# Editing a nanobody against a HIRAN domain protein

A phenylalanine sits between an arginine and an aspartate in a loop of the target, a putative HIRAN domain containing protein from a viral metagenome. The binder is a 125-residue nanobody.

Target sequence: MVEERKALYEFHVAGVQHHKLHTCIEEIKVGDILTLTSEPTNRFDPNAVRVEFESINQDSGIMLGYVPAAKGDYSTKVSAAMMTRRLRCEVLELNPEAKTWEQLKVGIFDEDEVPPGN

Starting nanobody: DVQLVESGGGLVNPGGSLRLSCAASGRTFSDLSMGWFRQAPGKEREFVVAINPKGYTTDAVSLEGRFTISRDNAKNTVYLQINSLRPEDTAVYYCASIEGGFSGGYFEEQDIDYWGQGTLVTVSS

Predicted complex (target, then binder):
């Protein structure tokens, strides 16, 4: 039960059927932290942000999919926020049997909130 | 709001070519990503080809480059050129648009904001 944190954004990771979520979905758990990596060279979305899983069993991140660009415009929002803030991408839901666009839900959190006593 | 109207479908012989048009009405056509899907009888709708506002294109690999998209922003129109037509290309072809970018370069059916009503292409056998 998460009682005290509010995500800046919540969304399903886009394009997972085109990447490697299926190879690691059994290893991923709710609460896991995923890596966000900007992809400004993406010809179709200059604000593209890759979502990757850092498996303890591999030396490099596993590409899961993208922050969605459609509805909600999250790729623009997240890529802009990454330029000025530290963001945490946390797994909120895993639904392996759902449609691909509903299999992996994440929350984006701001790690740069002012701590108490500042 | 955007309305999309396809035209140019019809009966063609195998090995032939066909050009479909999709006229868009509404503001900001030059900012839209445009694409084509198709649905053969008894099959799920599948992605064919798409083009972003800057003119970059992507297509379904299984279609072997036989499908080419282009856009004319002055006419608010996107085109689908279909070459080397085969009987399996028989389908209803749908124009589609997204008001955002392609998520990671994928023109995804669940992200489509506007659909046309479709135009039928029949390739005789």
């Amino acid at each position: 039960m998460v009682e005290e944190r509010k995500a800046l954004y919540e969304f399903h990771v886009a394009g997972v059927q085109h990447h490697k979520l299926h190879t690691c979905i059994e290893e991923i758990k709710v609460g896991d932290i995923l890596t966000l990596t900007s992809e400004p060279t993406n010809r179709f979305d200059p604000n593209a942000v890759r979502v990757e899983f850092e498996s303890i069993n591999q030396d490099s991140g596993i590409m899961l999919g993208y922050v969605p660009a459609a509805k909600g415009d999250y790729s623009t929002k997240v890529s802009a926020a990454m330029m000025t803030r530290r963001l945490r991408c946390e797994v909120l839901e895993l639904n392996p049997e759902a449609k691909t666009w509903e299999q992996l839900k994440v929350g984006i959190f701001d790690e740069d909130e002012v701590p108490p006593g500042n | 709001d955007v309305q999309l109207v396809e035209s140019g479908g019809g009966l063609v012989n195998p090995g032939g070519s066909l050009r479909l048009s999709c006229a868009a009405s509404g503001r900001t056509f030059s900012d839209l990503s445009m694409g084509w899907f198709r649905q053969a009888p008894g099959k799920e709708r599948e992605f064919v080809v798409a083009i972003n506002p800057k003119g970059y294109t992507t297509d379904a690999v299984s279609l072997e480059g036989r499908f080419t998209i282009s856009r004319d922003n002055a006419k608010n129109t996107v085109y689908l050129q279909i070459n080397s037509l085969r009987p399996e290309d028989t389908a209803v072809y749908y124009c589609a648009s997204i008001e955002g970018g392609f998520s990671g370069g994928y023109f995804e059916e669940q992200d489509i904001d506007y659909w046309g009503q479709g135009t039928l292409v029949t390739v005789s056998s």

Numbering runs sequentially along each chain, without an antibody scheme. Initially, binder Y56 and T58 in CDR2 and F102 in CDR3 rest against that phenylalanine, F44. Further along CDR3, Y106 meets target H18, H19 and Y66.

All structures and outcomes here are computed, and none has been measured in an experiment. Each round edits the template, meaning the best design so far, and is judged against it.

## Round 1

Would G101R with F102S be a gain or a loss for binding to the target?

Prediction: A large gain. In CDR3, glycine 101 only grazes target A69 and A70, whereas arginine forms salt bridges with target D45 and D73 and a hydrogen bond to T76. Serine 102 gives up the packing on target F44. Charge pairing probably outweighs that sacrifice, although the edits are not tested separately. Both enter the template.

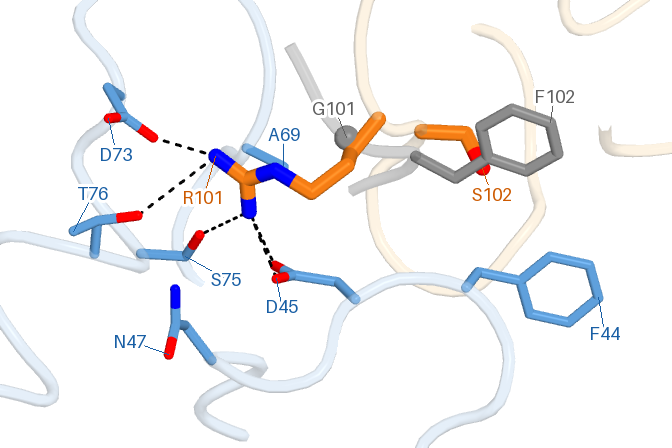
G101R and F102S, with old side chains gray, new ones orange and target residues, including F44, D45, D73 and T76, blue. These views use one predicted model apiece and draw its polar contacts as dashes; the text counts only contacts that most of the models share.

## Round 2

For the R101V, G104I variant, in which direction does binding move, if at all?

Prediction: Sharply downward, with no reliable bound structure. Valine cannot pair with the target's aspartates, and isoleucine adds bulk where CDR3 skims target N42, F44 and Y66. Either could be responsible, and neither is kept.

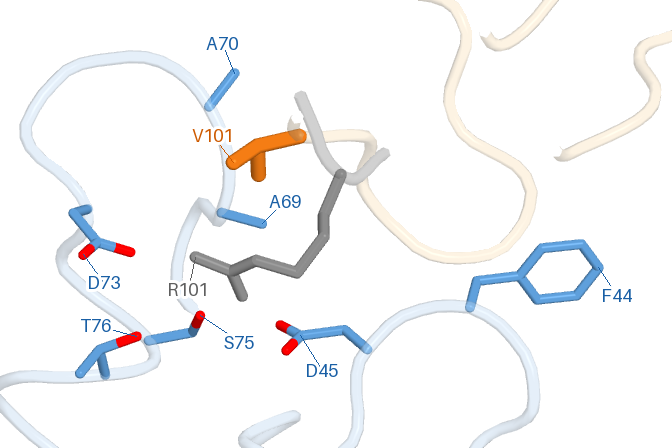
R101V laid onto the earlier design's pose, near target D45, D73 and T76.

## Round 3

Is the G105S, Q110F variant the better binder here?

Prediction: No, it is comparable. In CDR3, serine 105 adds a hydrogen bond to target N42, while phenylalanine 110 lies against target W101 as glutamine does. Binder Y56 loses its packing on target F44 and binder A50 picks some up, so the changes may cancel. The template stays.

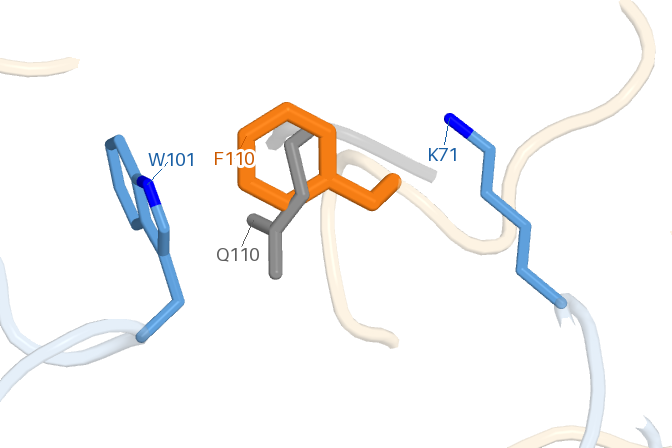
Q110F beside target K71 and W101.

## Round 4

Does Y106L compromise recognition of the target?

Prediction: Yes, severely. Leucine still rests on target H18, so the contacts alone do not explain the drop. A flat, hydroxyl-bearing ring may suit this histidine-rich patch better than a branched chain. Tyrosine stays.

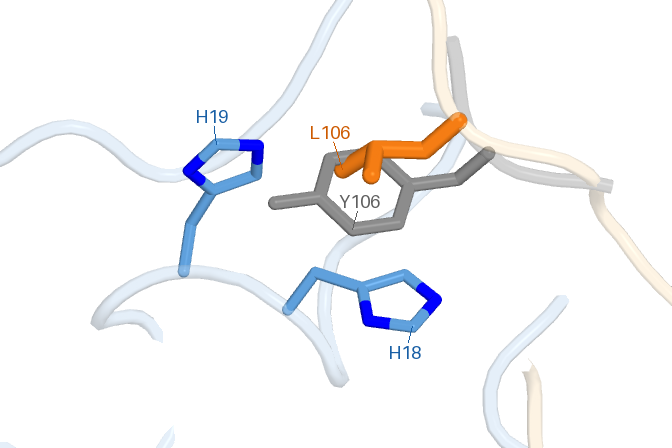
Y106L beside target H18 and H19.

## Round 5

Would Y56N with R101D be a gain or a loss for binding?

Prediction: A large loss, leaving the binder's placement uncertain. Asparagine removes the ring that covers target R43 and F44. Aspartate puts a negative charge where arginine pairs with target D45 and D73, which probably repel it. Both edits are dropped.

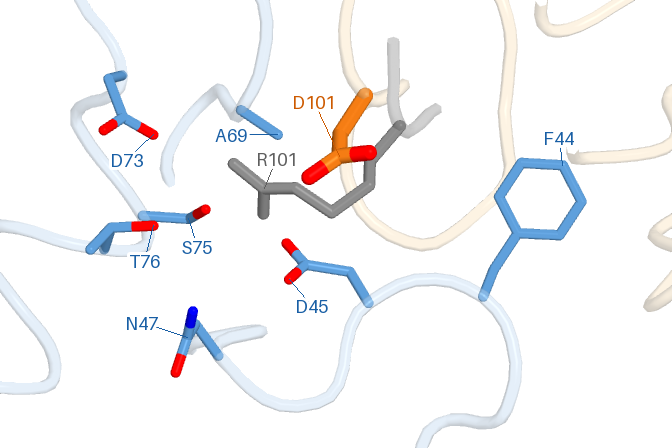
R101D near target D45, D73 and T76.

## Round 6

Which way, if any, does binding shift with T58F and S103R?

Prediction: Steeply downward, and no dependable complex emerges. Threonine 58 only brushes target F44, while serine 103 in CDR3 hydrogen-bonds to the backbone of target A69. Both replacements are much larger and may not fit. The template is unchanged.

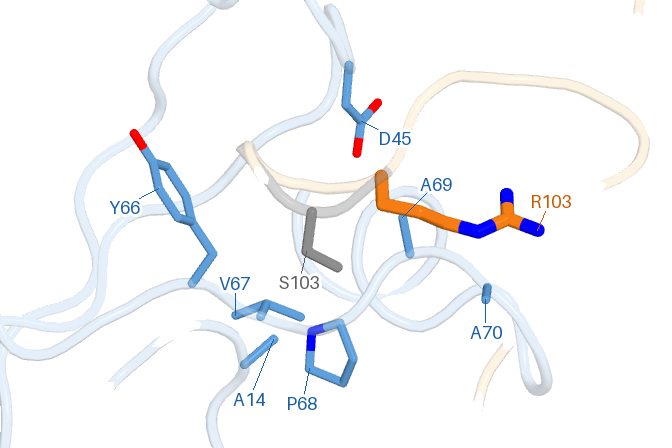
S103R among target Y66, P68, A69 and A70.

## Round 7

Does T58I with S102G make the better binder?

Prediction: Yes, it does. Isoleucine turns threonine's glancing touch on target F44 into hydrophobic packing. Glycine 102 makes little contact, like the serine it replaces, but the backbone of binder G104 gains a hydrogen bond to target N42. Closer packing, a more flexible loop or both may help. Both edits join the template.

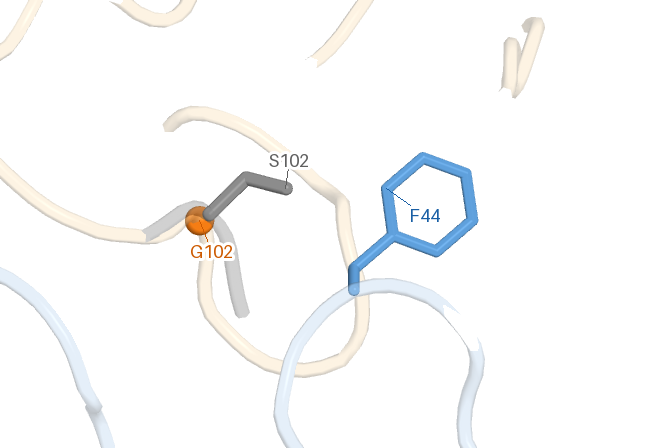
S102G near target F44.

## Round 8

Do Y106R and Q110Y compromise recognition?

Prediction: Yes, badly, and the binder has no convincing placement. Arginine replaces the ring lying against target H18 and H19, while tyrosine replaces the glutamine on target W101. Since an aromatic residue at 110 is tolerated in round 3, suspicion falls mainly on Y106R. Neither is kept.

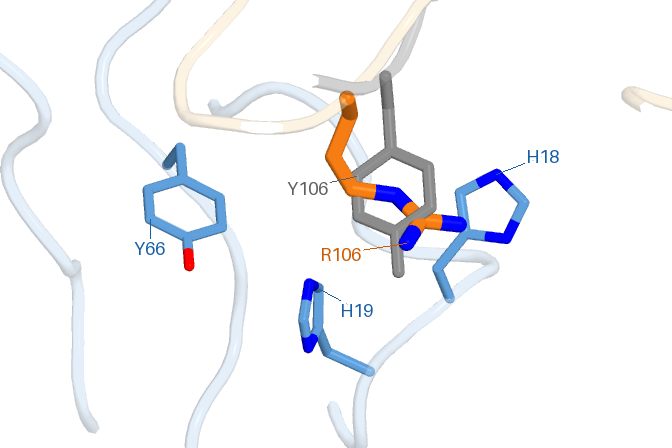
Y106R near target H18, H19 and Y66.

## Round 9

Would binding gain or lose from S103N with Y106G?

Prediction: It loses heavily, with no trustworthy bound structure. Asparagine is bulkier than the serine tucked against target P68 and A69, and glycine removes the whole side chain facing target H18 and H19. Their effects cannot be separated here. The template stands.

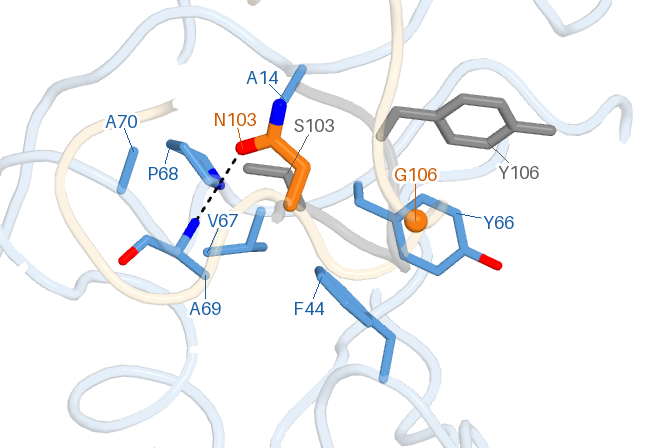
S103N and Y106G with target F44, Y66, P68 and A69.

## Round 10

For the Y56I variant, what is the direction of any change in binding?

Prediction: Far downward. This edit alone leaves the complex without a reliable arrangement. Tyrosine spans target R43 and F44, and a ring can lie against both an arginine and another ring. Isoleucine's hydrophobicity is apparently no substitute, so tyrosine remains.

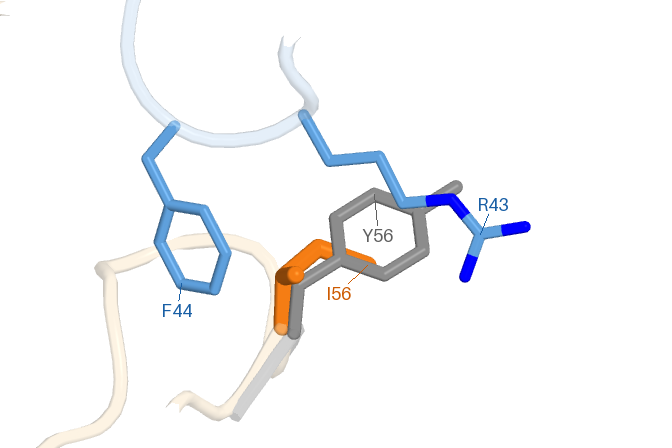
Y56I laid onto the earlier design's pose, beside target R43 and F44.

## Round 11

Is the I58M, Y106H variant the better binder?

Prediction: No, it is far worse. Methionine still meets target F44, and histidine lies against target H18 and Y66 while hydrogen-bonding to H19. Elsewhere, new hydrogen bonds appear, but binder E44 loses a salt bridge to target K99 and binder F47 leaves target H18. These mixed changes offer no clear explanation. Both edits are discarded.

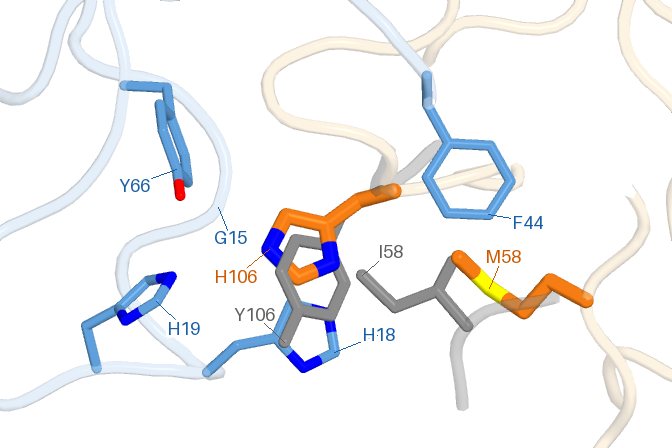
Y106H and I58M with target H18, H19, F44 and Y66.

## Round 12

Do I58T and E108L compromise recognition of the target?

Prediction: Yes, greatly, and no credible complex results. Threonine undoes the isoleucine packed against target F44. In CDR3, leucine's side chain cannot reproduce glutamate's hydrogen bond to the backbone of target G15. Both losses may matter, and the template holds.

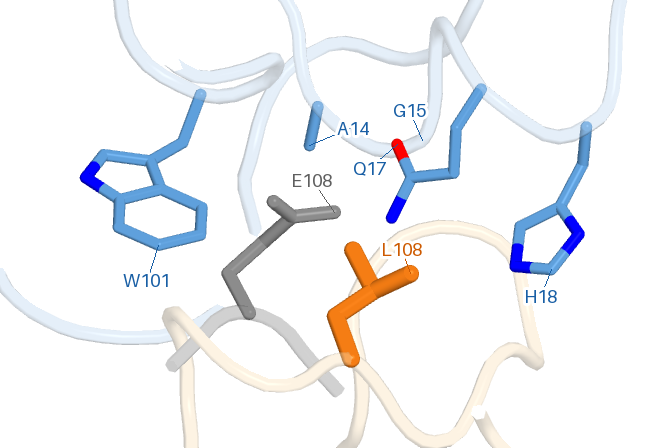
E108L near target A14, G15, Q17 and H18.

## Round 13

Would G102M be a gain or a loss for binding?

Prediction: A gain. Glycine scarcely reaches target D45 and A69, whereas methionine settles against F44, plausibly because its flexible, nonpolar chain adapts to the ring. Binder S103 and Y106 also gain hydrogen bonds, to the target's A70 backbone and H19 respectively, although binder E44 and F47 lose their contacts. Methionine enters the template.

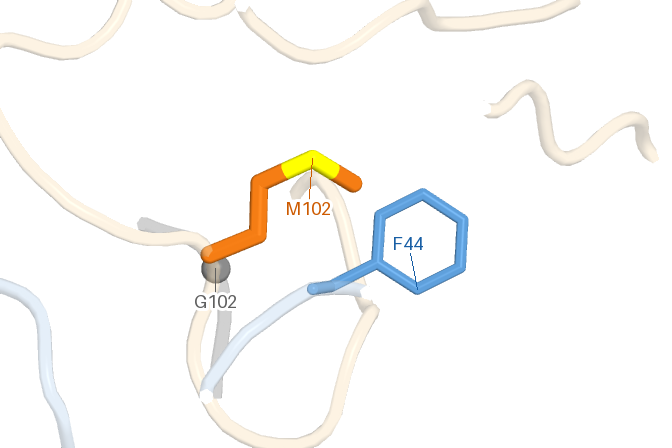
G102M beside target F44.

## Round 14

In which direction, if any, do I58T and I98D move binding?

Prediction: Strongly downward. Threonine again makes only faint contact with target F44. Position 98 in CDR3 hardly touches target A70 before or after, so any harm from aspartate may come from disturbing the nanobody's own loop. Neither edit is retained.

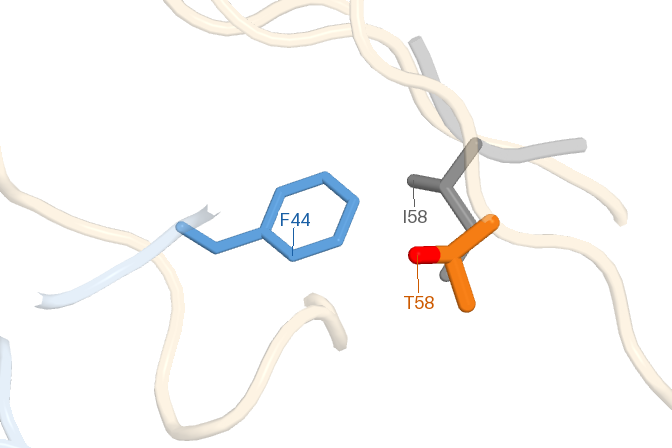
I58T beside target F44.

## Round 15

Is the R101Y, D111W variant the better binder here?

Prediction: No, it is much worse. Tyrosine lies against target F44, D45 and P46, and tryptophan extends CDR3's contact with target A70 to A14, P68 and K71. However, arginine's salt bridges and hydrogen bond disappear, and the added packing seemingly cannot replace them. The template stays.

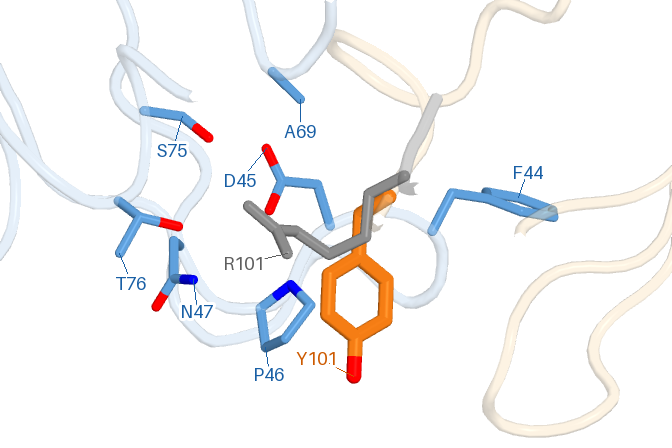
R101Y among target F44, D45, P46 and T76.

## Round 16

Do R101K and M102Q compromise recognition?

Prediction: Yes, recognition weakens. Lysine preserves the links to target D45, D73 and T76, and glutamine still rests on target F44, so no missing contact accounts for the result. Arginine's broader charged group or methionine's nonpolar surface may simply fit better. Both edits are set aside.

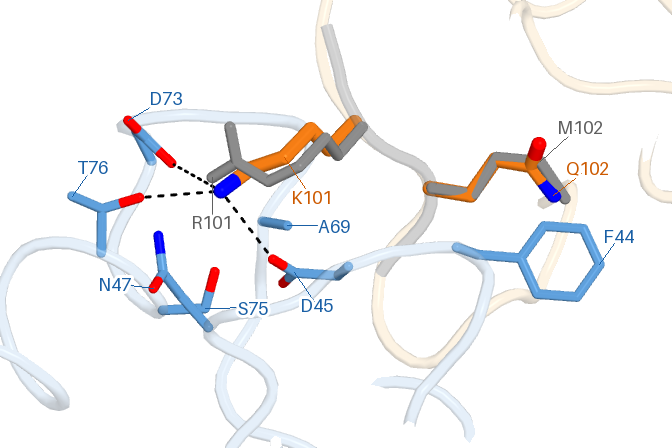
R101K and M102Q with target F44, D45, D73 and T76.

## Round 17

Would S103I be a gain or a loss for binding?

Prediction: A large loss, with no reliable placement on the target. Serine sits against target P68 and hydrogen-bonds to the backbone of A69 and A70. Isoleucine lacks the hydroxyl and probably crowds this spot, as arginine and asparagine may also do. Serine stays.

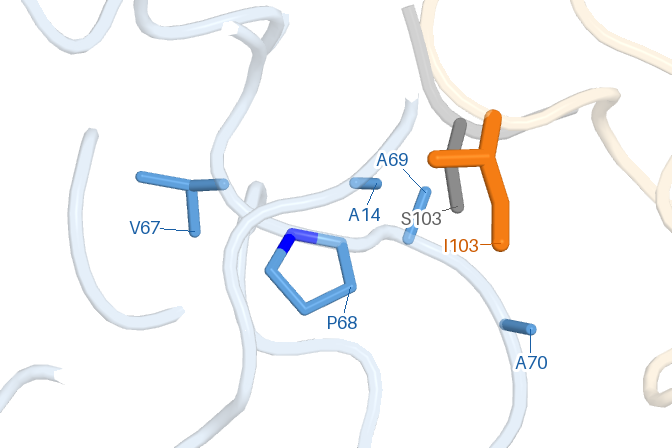
S103I near target P68, A69 and A70.

## What this target wants

The best design is the template from round 13, which differs from the start by T58I, G101R and F102M. It is predicted to bind far better, and its interface is modelled with confidence.

Final nanobody: DVQLVESGGGLVNPGGSLRLSCAASGRTFSDLSMGWFRQAPGKEREFVVAINPKGYTIDAVSLEGRFTISRDNAKNTVYLQINSLRPEDTAVYYCASIEGRMSGGYFEEQDIDYWGQGTLVTVSS

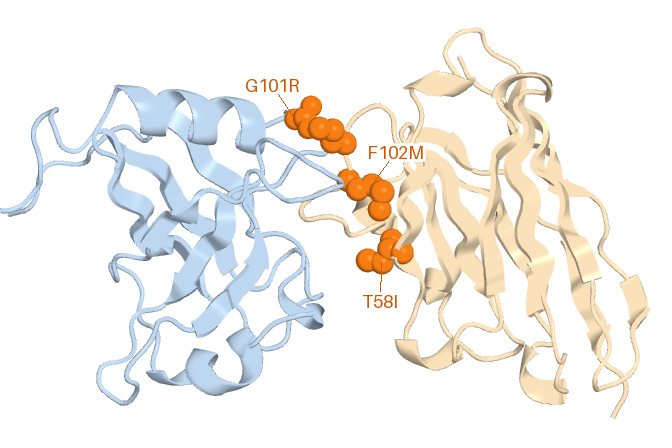
The whole final complex, with the target pale blue, the binder pale orange and the side chains changed by T58I, G101R and F102M as orange spheres.

The predictions favor surrounding target F44 with an aromatic ring at binder position 56 and nonpolar chains at 58 and 102, best supplied here by tyrosine, isoleucine and methionine. Facing target D45 and D73, they favor a positive charge at 101, preferably arginine, although that position is never edited alone.

They also favor a small hydrogen-bonding serine at 103, against the target backbone at A69 and A70, and tyrosine at 106, against target H18, H19 and Y66. In supporting roles, binder G104 hydrogen-bonds to target N42, binder E108 to target Q17 and H18, and binder D113 pairs with target K71. Position 110 appears more tolerant, accepting phenylalanine against target W101.

The predictions argue against removing or reversing the charge at 101, enlarging 103, or replacing the tyrosine at 56 or 106. Extra contacts alone are a poor guide, since several variants gain them without any improvement in predicted binding.